# Substitutions in a nanobody designed against an ATP-binding protein

The starting design is a 122-residue nanobody (VHH), modelled with its three CDRs and part of its framework against a helix and nearby loops of the target, an ATP-binding protein. Every structure and effect described here is predicted, and none comes from a binding measurement.

Target sequence: MKFRSILAGATALALLATSAFATDYLGGAVKSTDIGGKMVLTDANGMTLYTFDKDTNGDGKSVCNDDCAAKWPPLAADAGAAAEGDFTLVTRDDGSTMWAYKGWPLYYWYEDTAPGDISGDGVGGVWHLAIE

Starting nanobody: EVQVVESGGGLVQPGGSLRLSCAASGFSSDLRLVAFGWYRQAPGNQHERVAIIGKMGWTSYPDSVKGRFTISRDNAKNTGYLQMNSLKSEDTAVYYCATLFLTDDNDDIKYWGQGTQVTVSS

A model of the two together, with the target as the first chain:
Amino acid sequence: MKFRSILAGATALALLATSAFATDYLGGAVKSTDIGGKMVLTDANGMTLYTFDKDTNGDGKSVCNDDCAAKWPPLAADAGAAAEGDFTLVTRDDGSTMWAYKGWPLYYWYEDTAPGDISGDGVGGVWHLAIE
Amino acid sequence: EVQVVESGGGLVQPGGSLRLSCAASGFSSDLRLVAFGWYRQAPGNQHERVAIIGKMGWTSYPDSVKGRFTISRDNAKNTGYLQMNSLKSEDTAVYYCATLFLTDDNDDIKYWGQGTQVTVSS
């Protein structure tokens, strides 16, 4: 009789992009969002986070204080917050606490005005998007 | 030219309060106002930063004033404020406002006011 077992072209599962992708960390205080093909860390409101090459990875310190921090404000952590996954805590020179990701302290850029802005990337050659 | 003008200093008794103001004006569009800072200097001492506020609202204070002093800003007026509560004799100093600007090349420039005297004395 007639055979019509056709397994048509099911291979196109392409990439449609299951949007894997926006992941919440720290109860939603940090998110990972696809911006320009990179998984960029943002705060809860979608404001981009950055790292600073002059910090030392994993030393629990930030070298961006005072005027530097007025331009690149730290991602604040609540007093008593505990490390969680790849997120650890840094005590700043003024005694306040900020988050780090994989040992890198996390900052905003003051010229970013809206979620998805990335205008701090590459500033001074030492500021970079915080990439997951 | 950039002008930075402090006001609000004076004589106050211990436990009293004062509010300082710092108005920035006269800057061209190639300067972007980023931060207000308050510094103080008593005779015979080095100057000390007592507060800073960034455009995004980030603030920082040293332990000597934390919980007593509050910095704020009004961006529409290009004016910074320092609310000083629970004043002590050791707060007696000339208080200076510093304004941090960023150029189009991302270089920092500070402009300073001439200072306002705060005296805490019974």
């Amino acid at each position: 009789m007639k055979f019509r077992s056709i397994l048509a072209g099911a291979t196109a599962l392409a990439l449609l992009a299951t949007s894997a992708f926006a992941t919440d960390y720290l109860g939603g205080a940090v998110k990972s969002t696809d911006i320009g093909g990179k998984m960029v860390l943002t705060d809860a409101n979608g404001m981009t986070l950055y790292t600073f090459d002059k910090d030392t990875n994993g030393d629990g310190k930030s070298v961006c204080n005072d005027d530097c921090a007025a331009k690149w404000p730290p991602l604040a952590a609540d007093a008593g917050a505990a490390a969680e996954g790849d997120f650890t805590l840094v005590t700043r020179d003024d005694g306040s606490t900020m988050w780090a990701y994989k040992g890198w302290p996390l900052y905003y850029w003051y010229e970013d005005t809206a979620p998805g802005d990335i205008s701090g990337d590459g500033v001074g050659g030492v500021w970079h998007l915080a990439i997951e | 030219e950039v002008q930075v003008v402090e006001s609000g200093g004076g004589l106050v008794q211990p436990g009293g309060s004062l509010r300082l103001s710092c108005a920035a004006s006269g800057f061209s569009s190639d300067l972007r106002l980023v931060a207000f800072g308050w510094y103080r200097q008593a005779p015979g001492n080095q100057h000390e930063r007592v507060a800073i506020i960034g455009k995004m609202g980030w603030t920082s204070y040293p332990d000597s004033v934390k919980g007593r002093f509050t910095i704020s800003r009004d961006n529409a007026k290009n004016t910074g404020y320092l609310q000083m509560n629970s004043l002590k004799s050791e707060d007696t100093a000339v208080y200076y406002c510093a304004t941090l600007f960023l150029t189009d090349d991302n270089d920092d420039i500070k402009y300073w006011g001439q200072g306002t005297q705060v005296t805490v004395s019974s």

Residues are numbered sequentially along each chain, without an antibody numbering scheme. In CDR2, binder W58 lies against target D66, A69, A70, P73 and P74. Binder V34, K55, M56 and L102 gather around target Y110. Salt bridges join binder R32 to target E111, binder R49 to target D66, binder D108 to target K71, and binder K110 to target D67. Binder S60 and K66 hydrogen-bond to target D94, the latter to its backbone.

Each step is compared with the reference, the best design so far, which is initially the starting design.

## Step 1: W58N

Asparagine replaces binder W58, the CDR2 tryptophan resting against target D66, A69, A70, P73 and P74. The substitution is predicted to destabilize the complex greatly. The variant cannot be placed reliably on the target, so its contacts are unknown. A small amide is probably a poor substitute for a broad indole ring on this largely nonpolar surface of alanines and prolines.

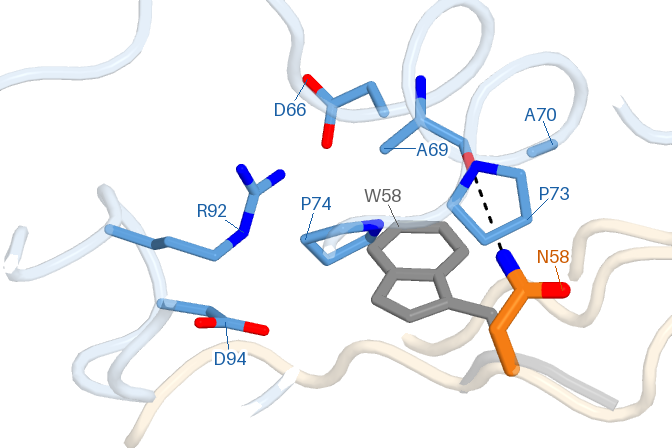
W58N, with the old side chain in gray, the new one in orange, and target D66, A69, A70, P73, P74, R92 and D94 in blue. Here and below, any dashes link polar atoms that lie close in one sampled model; the text counts only contacts that most of the models share.

## Step 2: S60Y

Binder S60, in CDR2, hydrogen-bonds to target loop residue D94 and here becomes tyrosine. The calculation strongly disfavors the change and yields no dependable binding geometry. Tyrosine also has a hydroxyl, but holds it much farther from the backbone, so it probably cannot reproduce the short-range bond that serine makes.

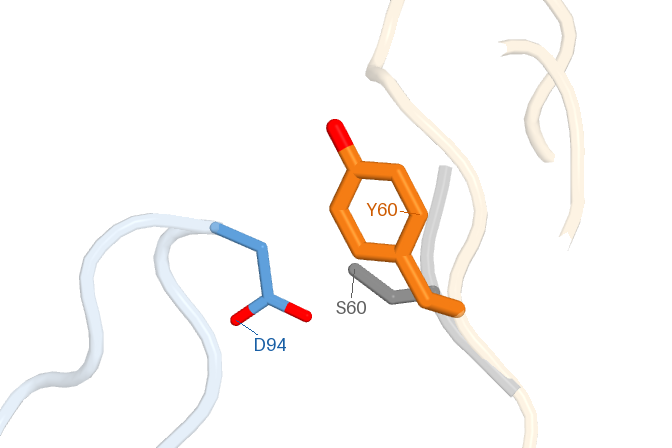
S60Y beside target D94.

## Step 3: W58D

Aspartate takes the place of binder W58, whose ring spans target A69 and A70 in the helix and D66, P73 and P74 in the flanking loops. A large destabilization is predicted, and the nanobody's position becomes uncertain. Loss of the ring is the likely cause, and a negative charge near target D66 may add repulsion.

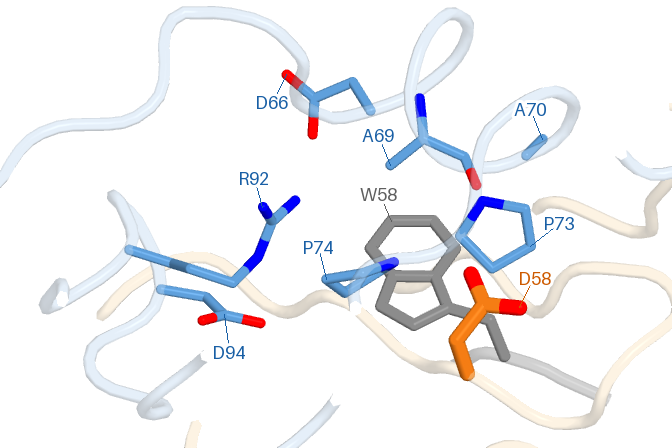
W58D among target D66, A69, A70, P73, P74, R92 and D94.

## Step 4: Y61N

Binder Y61, a CDR2 residue that only grazes target D94, becomes asparagine. Predicted stability is essentially unchanged, and the substitution is not carried forward. The asparagine makes the same marginal contact, which suggests that neither side chain contributes much to the interface.

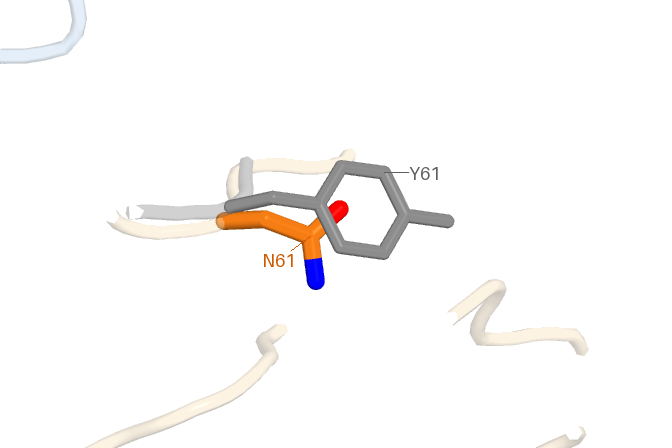
Y61N, with no target residue near enough to be drawn.

## Step 5: I52T

Threonine replaces binder I52, which sits in CDR2 in light contact with target D66, D67 and A70. This variant is heavily disfavored by the calculation and has no trustworthy placement. Such faint contacts do not explain so large an effect. One possibility is that the nonpolar bulk of isoleucine supports neighboring binder side chains in a way the smaller, more polar threonine cannot.

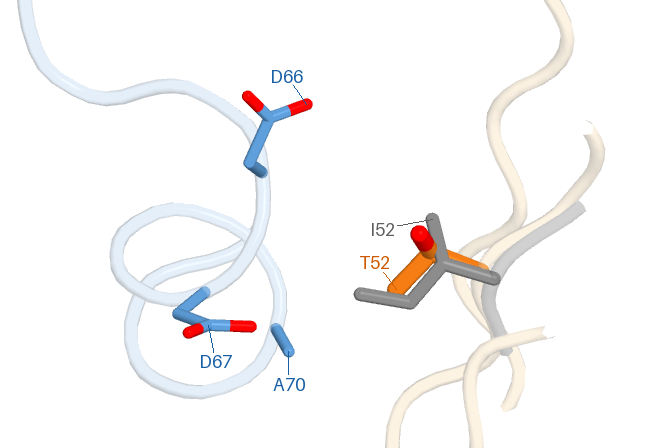
I52T near target D66, D67 and A70.

## Step 6: L100Y

In CDR3, binder L100 rests against D67 of the target helix and is changed to tyrosine. The complex is predicted to be far less stable, with no arrangement certain enough to read contacts from. The longer, rigid ring may not fit the space that leucine occupies beside the helix.

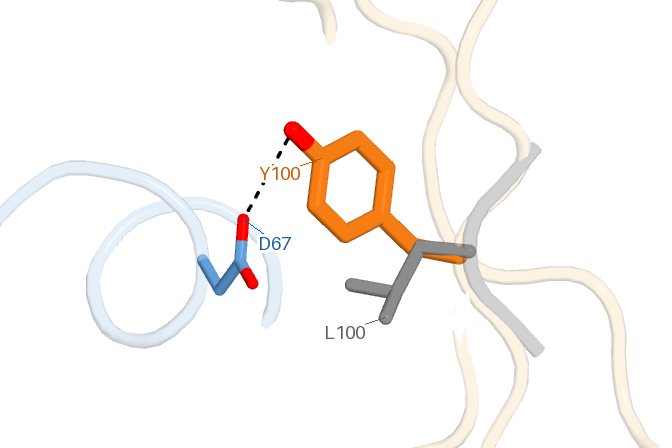
L100Y next to target D67.

## Step 7: I52V

Binder I52, at the fringe of target D66, D67 and A70, is shortened to valine. The substitution is predicted to destabilize the complex severely, leaving the binding mode unresolved. Valine is nonpolar and branched like isoleucine, so polarity alone cannot account for the threonine result. The position seems to depend on the exact size and shape of its side chain.

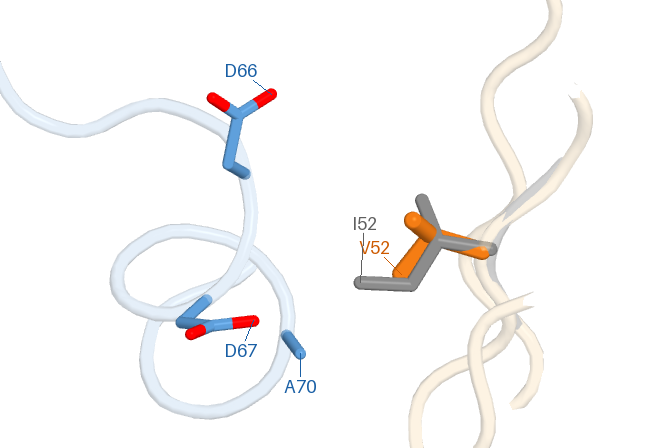
I52V with target D66, D67 and A70.

## Step 8: W58I

Isoleucine stands in for binder W58 over target D66, A69, A70, P73 and P74. The calculation disfavors it by a wide margin and gives no reliable model of the new interface. Nonpolar character is evidently not enough here, probably because a compact, branched side chain cannot cover the same area as a flat ring system.

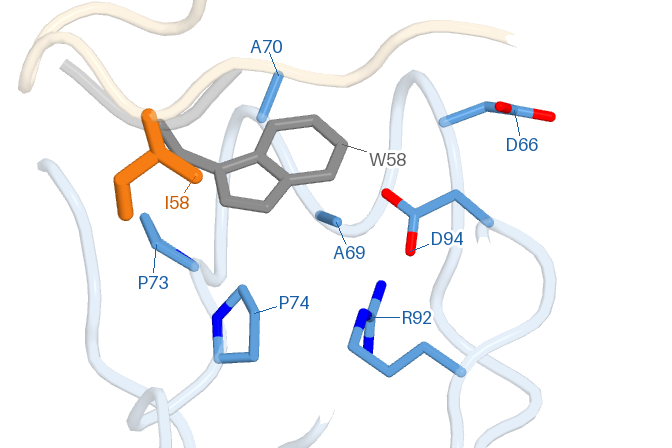
W58I laid onto the reference pose, with target D66, A69, A70, P73, P74, R92 and D94.

## Step 9: W58S

Binder W58, on the same alanine and proline patch of the target, now becomes serine. Predicted stability falls sharply, and the nanobody has no well-defined position. Serine would leave most of the patch uncovered, which fits the idea that asparagine, aspartate and isoleucine also suffer from the missing indole surface.

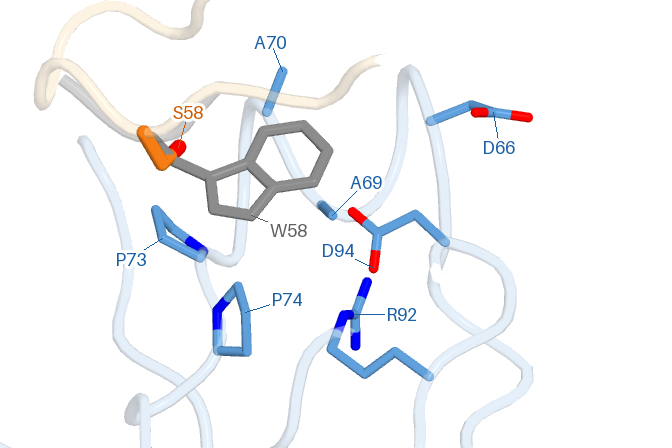
W58S superimposed on the reference pose, showing target D66, A69, A70, P73, P74, R92 and D94.

## Step 10: V34W

Tryptophan replaces binder V34, a CDR1 residue that touches target K71 and Y110. The change is strongly disfavored by the calculation, so the starting design is still the reference. No credible docked arrangement emerges. Valine appears to fill a confined space between the helix and the Y110 loop, where an indole would crowd its neighbors.

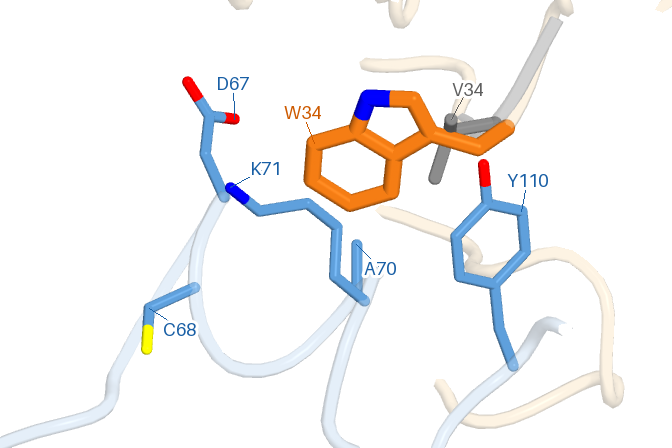
V34W laid onto the reference pose, with target D67, C68, A70, K71 and Y110.

## Step 11: L102F

Binder L102, in CDR3, also touches target K71 and Y110, and is exchanged for phenylalanine. This is predicted to stabilize the complex, and the variant becomes the reference. F102 keeps those contacts and reaches target W109 as well, while binder R32 loses a hydrogen bond to target Y110. The added packing among aromatic residues probably outweighs that loss.

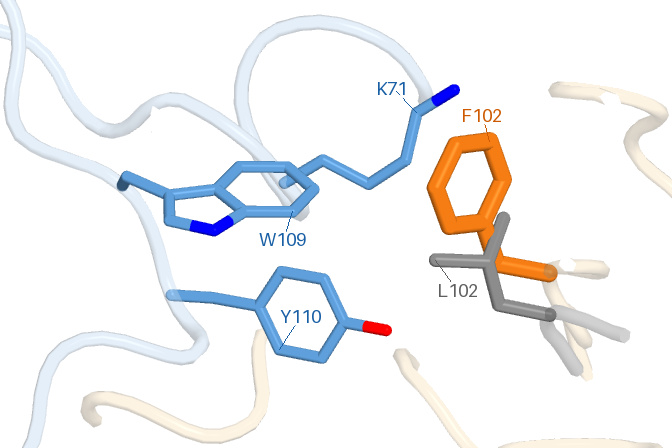
L102F against target K71, W109 and Y110.

## Step 12: L31I

Binder L31, in CDR1, has no persistent contact with the target and is changed to its isomer, isoleucine. The calculation favors the substitution, which joins L102F in the reference. I31 makes no lasting contact either, so the interface offers no direct explanation. Branching closer to the backbone may help CDR1 hold a suitable shape.

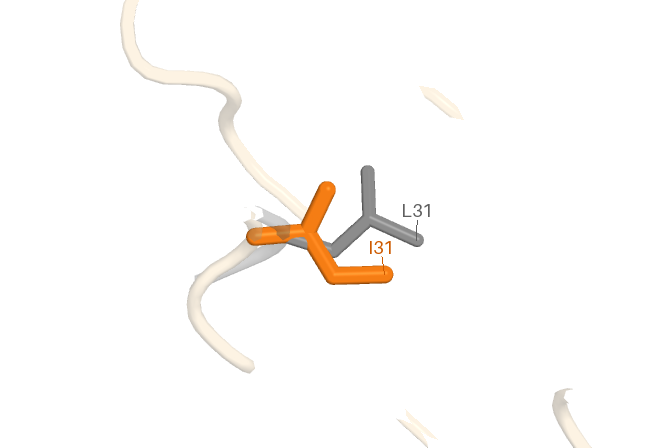
L31I, with no target residue close enough to appear.

## Step 13: S60G

Glycine replaces binder S60, the CDR2 hydrogen-bond partner of target D94. The predicted result is a much less stable complex. G60 has no consistent contact with the target, and it may also loosen the backbone. Taken with S60Y, this suggests that the position needs a hydrogen-bonding group at serine's short reach.

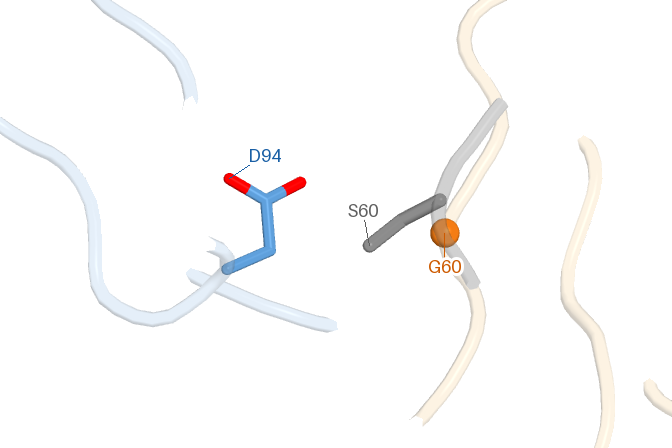
S60G beside target D94.

## Step 14: I52N

In the current reference, binder I52 sits against target D66, and this step changes it to asparagine. The calculation strongly disfavors the variant and cannot settle how it binds. Asparagine is similar in length to isoleucine but is polar and differently shaped. Like threonine and valine, it probably fails to supply the close nonpolar packing of the original residue.

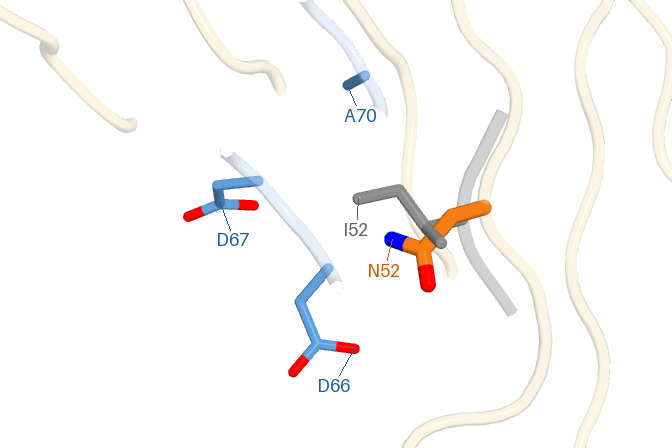
I52N near target D66, D67 and A70.

## Step 15: R32S

Binder R32, in CDR1, lies against target E111 and forms a salt bridge with it. Substituting serine is predicted to destabilize the complex, though less severely than S60G or I52N, and arginine is retained. S32 only brushes target Y110. The likely cost is the lost pairing with E111, for which serine has neither the charge nor the length.

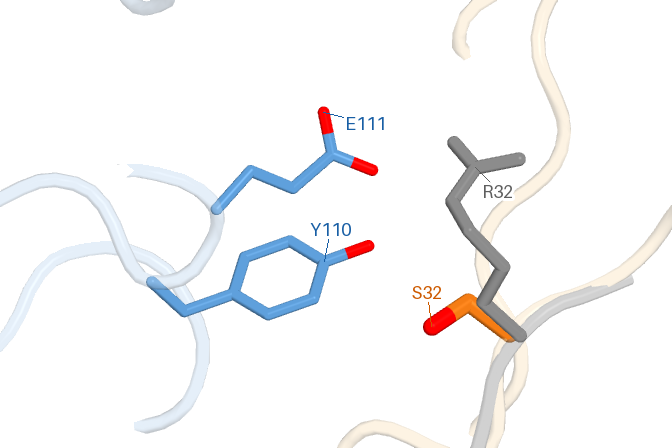
R32S with target Y110 and E111.

## Step 16: M56V

Valine replaces binder M56, a CDR2 residue in contact with target P73, Y108 and Y110. The substitution is favored by the calculation and is carried forward. V56 retains only the contact with Y110, so added contacts cannot explain the gain. A short, branched side chain may lose less conformational freedom on binding than flexible methionine, or may let CDR2 sit more comfortably.

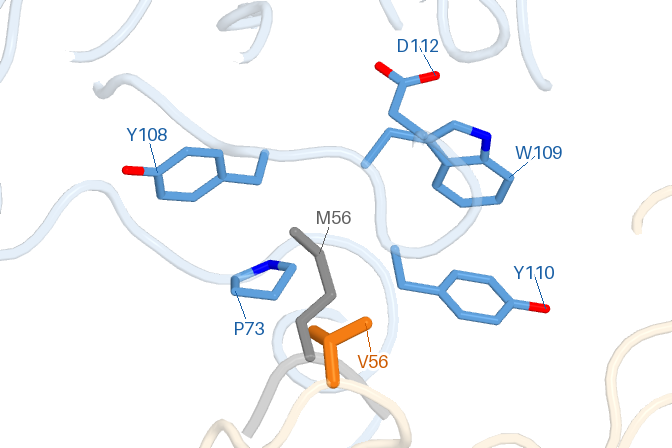
M56V among target P73, Y108, W109, Y110 and D112.

## The resulting design: L31I/M56V/L102F

The best design of the series carries L31I/M56V/L102F. The calculation favors it far above the starting design and models its interface with confidence.

Final nanobody: EVQVVESGGGLVQPGGSLRLSCAASGFSSDIRLVAFGWYRQAPGNQHERVAIIGKVGWTSYPDSVKGRFTISRDNAKNTGYLQMNSLKSEDTAVYYCATLFFTDDNDDIKYWGQGTQVTVSS

The original salt bridges, the hydrogen bonds to target D94 and the contacts of binder W58 all persist. Binder F102 now rests on target K71 and W109, while binder V34, K55 and V56 cover target Y110. Binder V34 also touches target A70 and K71.

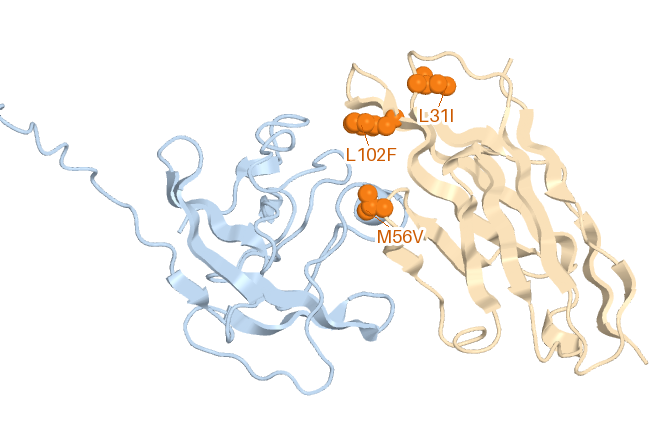
The whole final complex, with the target in pale blue, the binder in pale orange and the side chains that differ from the start as orange spheres.

## What this target wants from a binder

The predictions favor a broad aromatic side chain over the target's A69, A70, P73 and P74 patch, supplied by binder W58. Nearby, they favor isoleucine at binder position 52 and a serine at 60 that can hydrogen-bond to target D94. Every replacement tried at these positions is strongly disfavored, even the conservative I52V, whereas binder position 61 accepts asparagine with little predicted effect.

Around target K71, W109 and Y110, the calculation prefers nonpolar binder residues sized to the available room: phenylalanine at 102 and valine at 34 and 56. Isoleucine at binder position 31 appears to help indirectly. Binder R32, R49, K110 and D108 complement the charges of target E111, D66, D67 and K71, respectively, although only R32 is tested by substitution.

The changes to avoid, on these predictions, are shrinking binder W58 or I52 or making them polar, placing large rings at binder positions 34, 60 or 100, and giving up the polar contacts with target D94 and E111.